Designing a minibinder against 2-C-methyl-D-erythritol 4-phosphate cytidylyltransferase

The binder covers the exposed edge of a beta sheet, together with the neighboring loops and helices, on 2-C-methyl-D-erythritol 4-phosphate cytidylyltransferase from the Terrabacteria group.

Target sequence: MYYSIIIVAAGQGIRMNLGYNKAYYRFKNNKTILQTTIEKFLNDEKCNQIVVVTDIQDYKENINISNGKIVIVEGGASRQESVYNGMHAVIGDVVLVHDGARPFVSERIIEDVINTLKDNDACCVMIPIKDTLKKVKDGNIIETIDRDTVRFAQTPQGFKTQLLWTCLKKAFADNYLASDDAALIEKYSDVVVKEVIGDESNFKITTPLDIEGL

Starting binder, 91 residues: MPLYELAKEIYEFMQKRLEEAKKKGDEDEVKKLEYFLEYFEKLLKNLDKDDDDDDDDDYVVFKPMDRKIADSYYDLFWKLLKEFKKEIKKQ

The predicted pose of the binder on its target:
Amino acid sequence: MYYSIIIVAAGQGIRMNLGYNKAYYRFKNNKTILQTTIEKFLNDEKCNQIVVVTDIQDYKENINISNGKIVIVEGGASRQESVYNGMHAVIGDVVLVHDGARPFVSERIIEDVINTLKDNDACCVMIPIKDTLKKVKDGNIIETIDRDTVRFAQTPQGFKTQLLWTCLKKAFADNYLASDDAALIEKYSDVVVKEVIGDESNFKITTPLDIEGL
Amino acid sequence: MPLYELAKEIYEFMQKRLEEAKKKGDEDEVKKLEYFLEYFEKLLKNLDKDDDDDDDDDYVVFKPMDRKIADSYYDLFWKLLKEFKKEIKKQ
Repeated sequence: MYYSIIIVAAGQGIRMNLGYNKAYYRFKNNKTILQTTIEKFLNDEKCNQIVVVTDIQDYKENINISNGKIVIVEGGASRQESVYNGMHAVIGDVVLVHDGARPFVSERIIEDVINTLKDNDACCVMIPIKDTLKKVKDGNIIETIDRDTVRFAQTPQGFKTQLLWTCLKKAFADNYLASDDAALIEKYSDVVVKEVIGDESNFKITTPLDIEGL
Repeated sequence: MPLYELAKEIYEFMQKRLEEAKKKGDEDEVKKLEYFLEYFEKLLKNLDKDDDDDDDDDYVVFKPMDRKIADSYYDLFWKLLKEFKKEIKKQ
């Protein structure tokens, strides 16, 4: 199964205290976080198209990759708008959406996403929650949530392309901003989003401490 | 299907639809199809470059259109891709 991927990298690096887009922060080997993420998918023969949604000028100044699979798309005002913008360039009927700040996604995770999409219209990579969760209202604990029924979401998240497009349109018509792409499917369709088991090594880089020693 | 072959077949499919739209006088559909054909031309040209090309354009740059306009264009695009897939399954 061939796929297109949208790599979202349009945010600012406020948590990393950089004053610029954290996706262009460089590891000790001088390679950017974003380039490392892109290369994971360049090395996958099933990846037909890599749609990088970012600041075009930042990409030109920082990324040195020559490959015809790559399309650069200007980012939007929000993550959801950036995904919407990336959808303009997608020509495959299967699309993955991935955070540019998750450079350590494994080949196993990518393979499991693609295999799940053979028989399902949507899926989301996720990991278990280790700590006890409490539901709170007005500063009072009202319920302990069974952590075995909840997960932390990661990316990639995978979809039939037209499904994601339709849900994005509905969300913008409602002025609704989702926290991730799977939430769009949950709110605007009857499609069940399937779990794909992720891992803790597929973390999102958010602070300098996340990359210390790399 | 590899990206070059996929892009080429979709391009040819959309060219046929462009000719049909011109015969019907459907100016709105013609405008939308010409927009998409331009994108596919850029994709195919970039994929068809050999390694000794002196041009520094190593990738396609895409600037998105206004969301209100884009919805109308991409509703047509995804409808056409669905029809394209049905046609290649019959062959």

A short binder strand pairs with the sheet edge along target Ile70 to Glu74. The binder's first two helices gather around target Ile91, while its third lies across target His88 and Trp165. All structures and binding outcomes here are computed predictions, not measurements. Each variant is built on and compared with the template, the best design so far.

The first variant changes Tyr39 to His in the binder's second helix, and the calculation strongly disfavors it. Tyrosine hydrogen bonds to target Gln49 and the backbone of Ala89, whereas histidine holds no lasting contact, probably because it is too short. The backbone bond from binder Phe62 to target Glu74 also disappears.

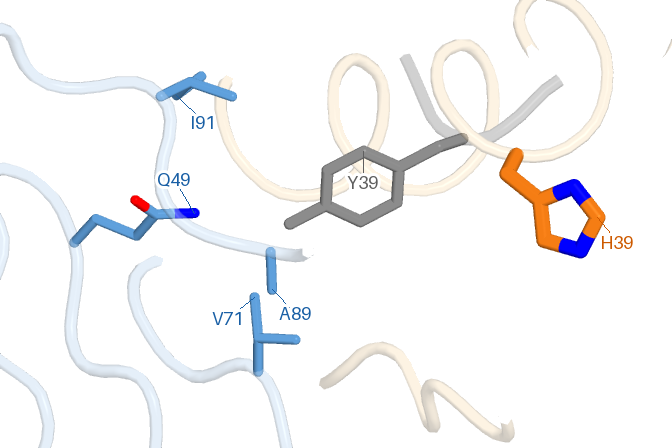
Tyr39 to His, with the old side chain in gray, the new one in orange, and target Gln49, Val71, Ala89 and Ile91 in blue. These views use one predicted model apiece and draw its polar contacts as dashes; the text counts only contacts that most of the models share.

Changing Trp78 to Met in the third helix is predicted to be neutral, so the template stays. Methionine gives up target Val90 but still rests against Thr161, Gln162 and Trp165, suggesting that a flexible nonpolar chain can stand in for the ring.

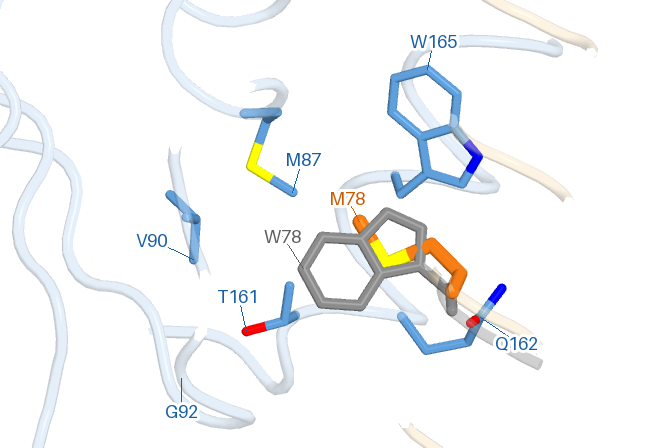
Trp78 to Met, near target Val90, Thr161, Gln162 and Trp165.

Asn46 to Ala in the second helix, together with Asp58 to Asn in the loop before the strand, gives a predicted gain and becomes the template. Position 46 only grazes the target with either residue. Asn58 keeps the aspartate's contact with target Ser66, and its backbone now hydrogen bonds to Ser66 and to the backbones of Asn67 and Gly68. Closer pairing of these loops may explain the gain, but neither edit is tested alone.

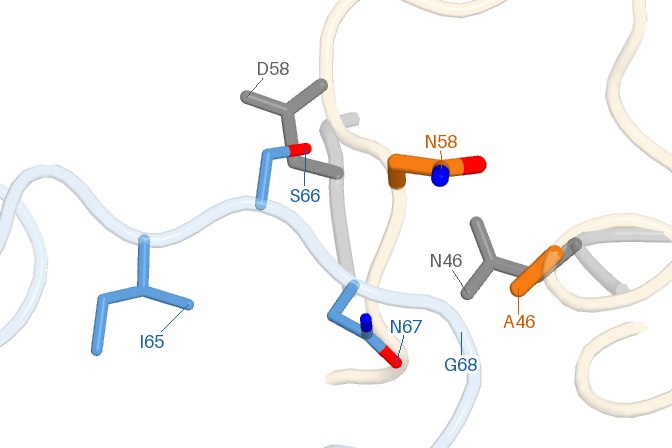
Asn46 to Ala and Asp58 to Asn, with target Ile65 through Gly68.

Tyr74 to Leu, in the third helix, makes no appreciable predicted difference and is not kept. Leucine loses the hydrogen bond to the backbone of target His88 but preserves packing against His88 and Trp165. That bond may be dispensable, or offset by new contacts such as a hydrogen bond from binder Asp75 to target Trp165.

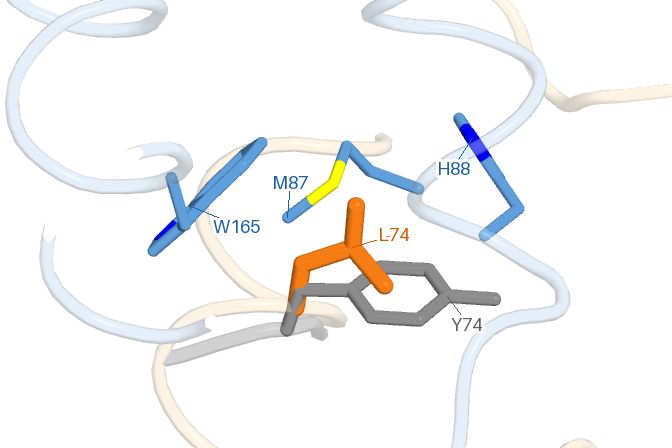
Tyr74 to Leu, beside target Met87, His88 and Trp165.

Trp78 to Met returns on the current template and is again predicted to be neutral. Both side chains touch target Thr161, Gln162 and Trp165. Nearby, binder Asp75 gains a hydrogen bond to target Trp165 while binder Tyr74 loses its bond to target His88. Tryptophan stays.

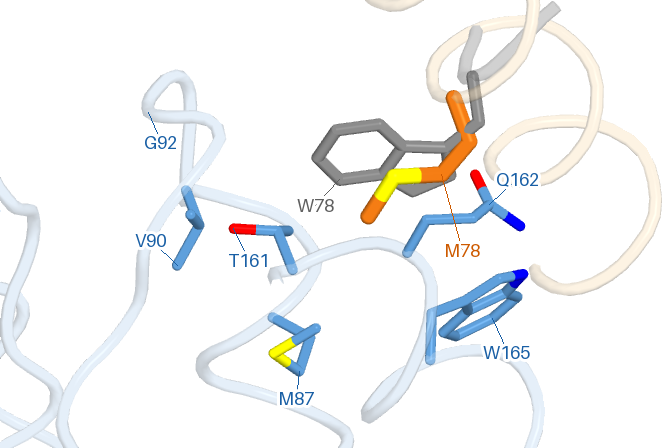
Trp78 to Met, with target Thr161, Gln162, Trp165 and their neighbors.

At the binder's N terminus, Met1 to Trp with Pro2 to Trp is a predicted loss. Trp2 settles against target Tyr2, but the backbone hydrogen bonds from binder positions 1 and 3 to target Asn48 vanish, and binder Leu6 leaves target Ile91. The bulky rings plausibly displace the terminus, though their separate effects are unknown.

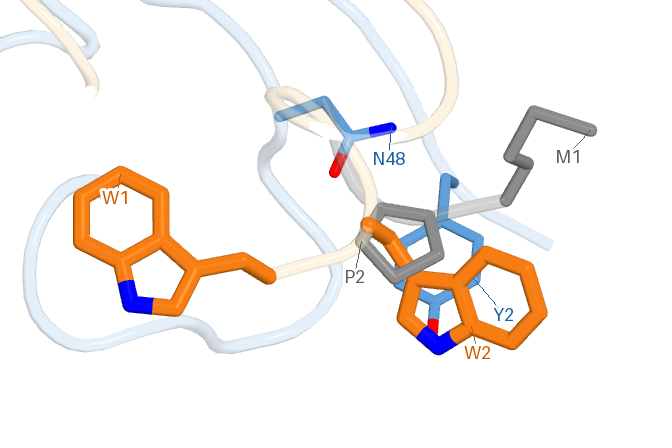
Met1 to Trp and Pro2 to Trp, near target Tyr2 and Asn48.

The next variant combines Ile10 to His in the first helix with Leu43 to Tyr in the second, and is predicted to be strongly deleterious. Both original residues only brush the target around Ile91. His10 has no stable contact, while Tyr43 presses against target Gln49, Val71 and Ile91 and hydrogen bonds to the backbone of Asn48. The binder's N terminus, however, again loses its bonds to that asparagine. Crowding by tyrosine or a polar histidine in nonpolar surroundings could be responsible; added contacts do not guarantee a better design.

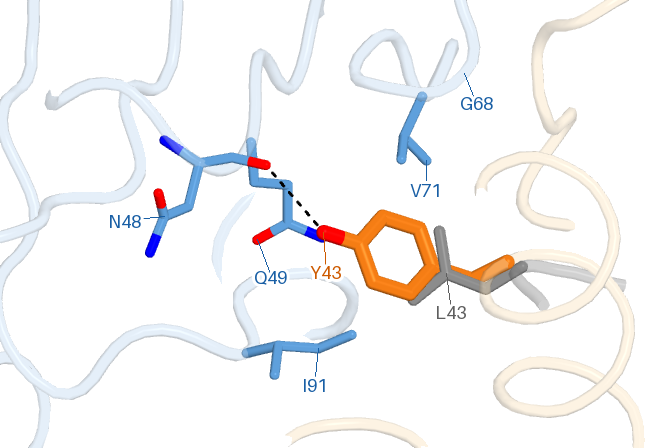
Leu43 to Tyr, among target Asn48, Gln49, Val71 and Ile91.

Ala70 to Pro, in the third helix, brings a large predicted loss. Alanine lightly touches target Tyr84, His88 and Trp165, and proline keeps none of these contacts. The salt bridge from binder Arg67 to target Glu81 also breaks. Proline lacks the amide hydrogen used in helical bonding, so it may distort this helix.

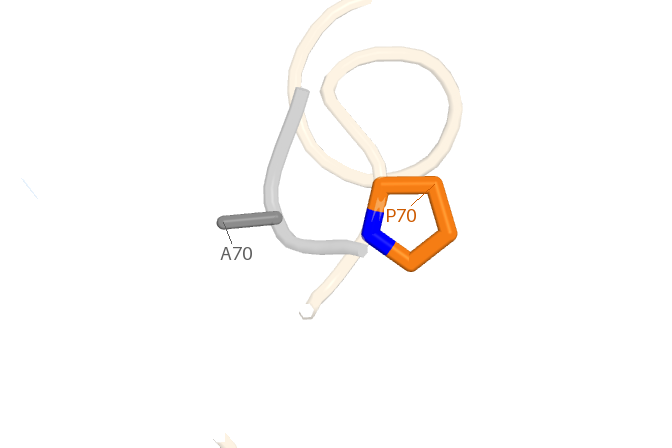
Ala70 to Pro, with the old binder overlaid on the new pose and no target residue near enough to draw.

Reversing a loop charge with Asp57 to Lys is neutral in the calculation and is set aside. Aspartate skims target Ser66, and lysine extends toward Lys60 and Ile63 through Ser66, apparently too loosely to matter.

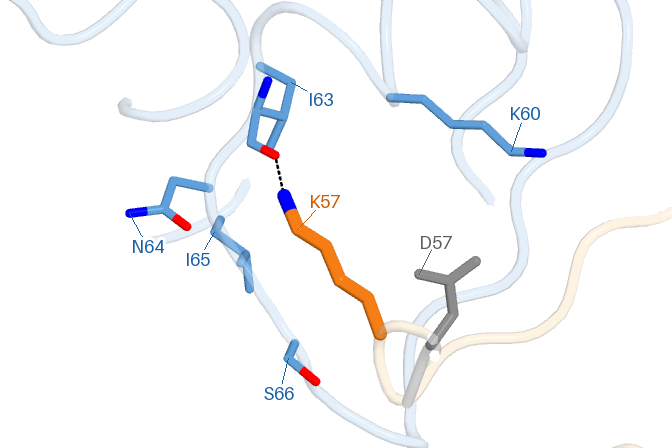
Asp57 to Lys, near target Lys60 and Ile63 through Ser66.

Next door, Asn58 to Arg is neither favored nor disfavored by the calculation, so asparagine remains. Arginine retains packing against target Ser66 and the backbone bond to Gly68, but drops the bonds to Ser66 and Asn67. If this position contributes to the earlier gain, the Gly68 bond or the removal of aspartate's charge is the likelier reason.

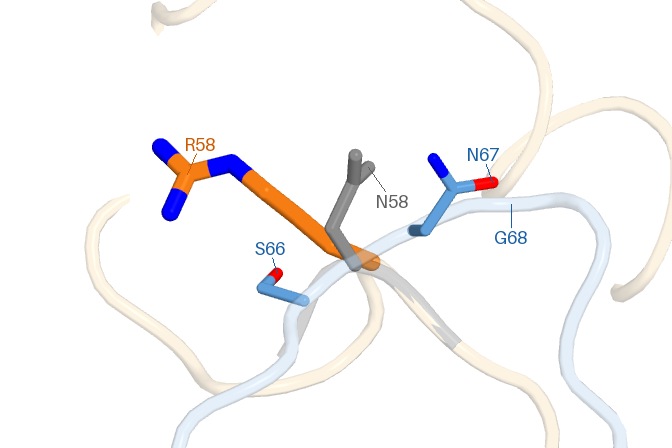
Asn58 to Arg, beside target Ser66, Asn67 and Gly68.

Leu81 to Tyr, in the third helix, is favored by the calculation and joins the template. Leucine scarcely reaches target Ile91, whereas tyrosine lies against Gly92 and Asp93 and hydrogen bonds to Asp93. Binder Lys82 also gains a hydrogen bond to target Gln162. A flat ring with a polar tip seems well matched to this loop, where glycine exposes the backbone and aspartate offers an acceptor.

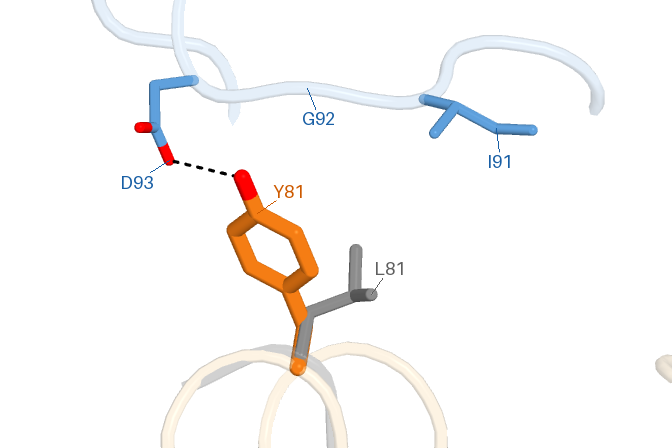
Leu81 to Tyr, with target Ile91, Gly92 and Asp93.

Pro64 to Val, in the loop after the strand, leaves the prediction essentially unchanged and is not adopted. Valine loses target Val73 but keeps Asn85 and His88, so proline's rigid ring appears unnecessary here.

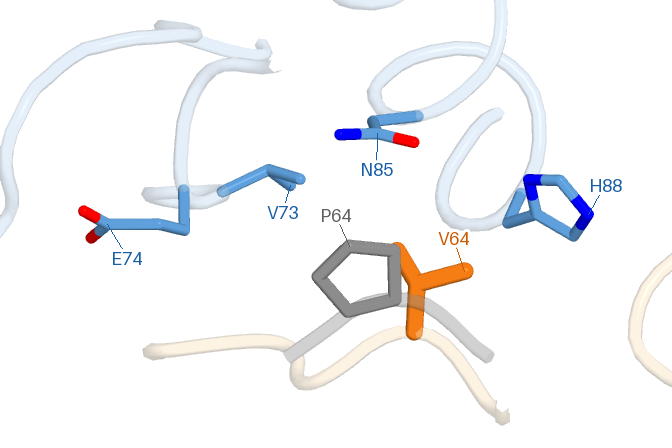
Pro64 to Val, near target Val73, Glu74, Asn85 and His88.

Within the strand, Val61 to Ile is predicted to be neutral, and valine stays. Both are branched residues suited to strands and both contact target Ile56, so the extra carbon seems to add little.

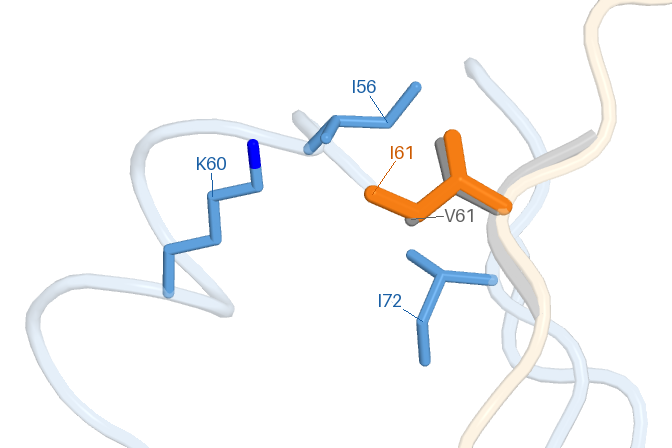
Val61 to Ile, with target Ile56, Lys60 and Ile72.

Trp78 to Ile yields neither a predicted gain nor a loss, leaving the template as it is. Isoleucine trades target Thr161 for Gln162 and still meets Trp165. As with methionine, a smaller nonpolar side chain appears sufficient.

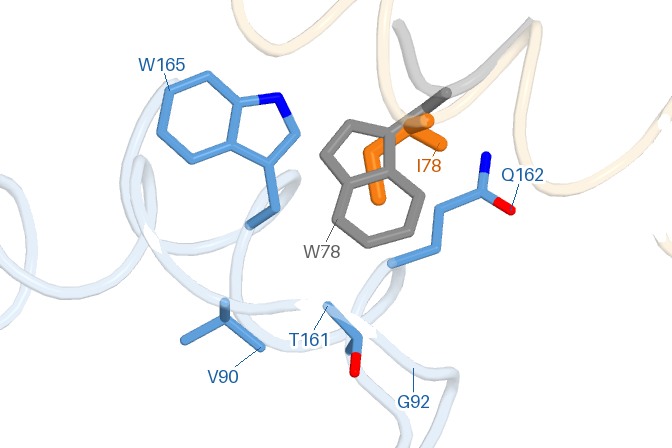
Trp78 to Ile, beside target Thr161, Gln162 and Trp165.

Asp51 to Lys, in the binder's acidic loop, is computed to be neutral and is not retained. Neither residue stays in contact with the target, which probably explains the indifference to charge.

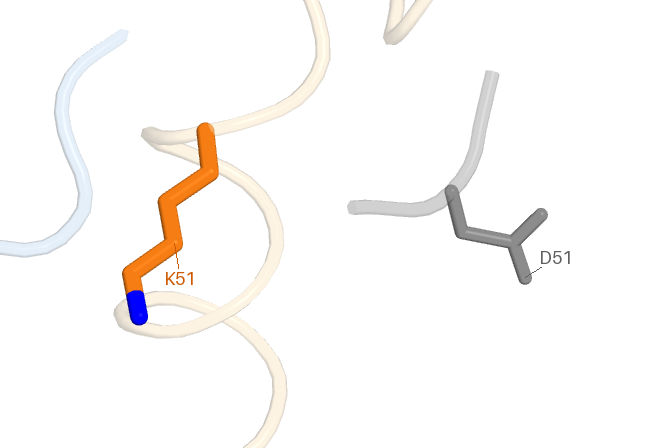
Asp51 to Lys, with the old binder overlaid on the new pose and no target residue within drawing range.

The best design overall carries Asn46 to Ala, Asp58 to Asn and Leu81 to Tyr. The calculation favors it over the start and models its interface with confidence.

Final binder: MPLYELAKEIYEFMQKRLEEAKKKGDEDEVKKLEYFLEYFEKLLKALDKDDDDDDDDNYVVFKPMDRKIADSYYDLFWKLYKEFKKEIKKQ

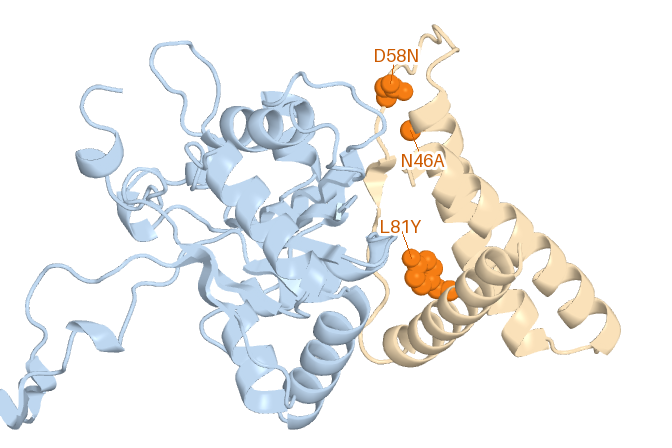
The final complex, with the target in pale blue, the binder in pale orange and the changed side chains as orange spheres.

The predictions favor a binder that pairs its strand with target Ile70 and Ile72 and continues that backbone bonding to Gly68, as Asn or Arg at binder position 58 does in designs carrying Ala46. They favor tyrosine at 39, reaching target Gln49 and Ala89, and at 81, reaching target Asp93. Binder positions 61, 64, 74 and 78 supply packing and accept the nonpolar alternatives tried, while 51 and 57 tolerate either charge. The calculation argues against histidine at 39, proline at 70, paired tryptophans at the N terminus, and His10 combined with Tyr43. Both of those double edits cost the binder its N-terminal backbone bonds to target Asn48, which appear worth preserving.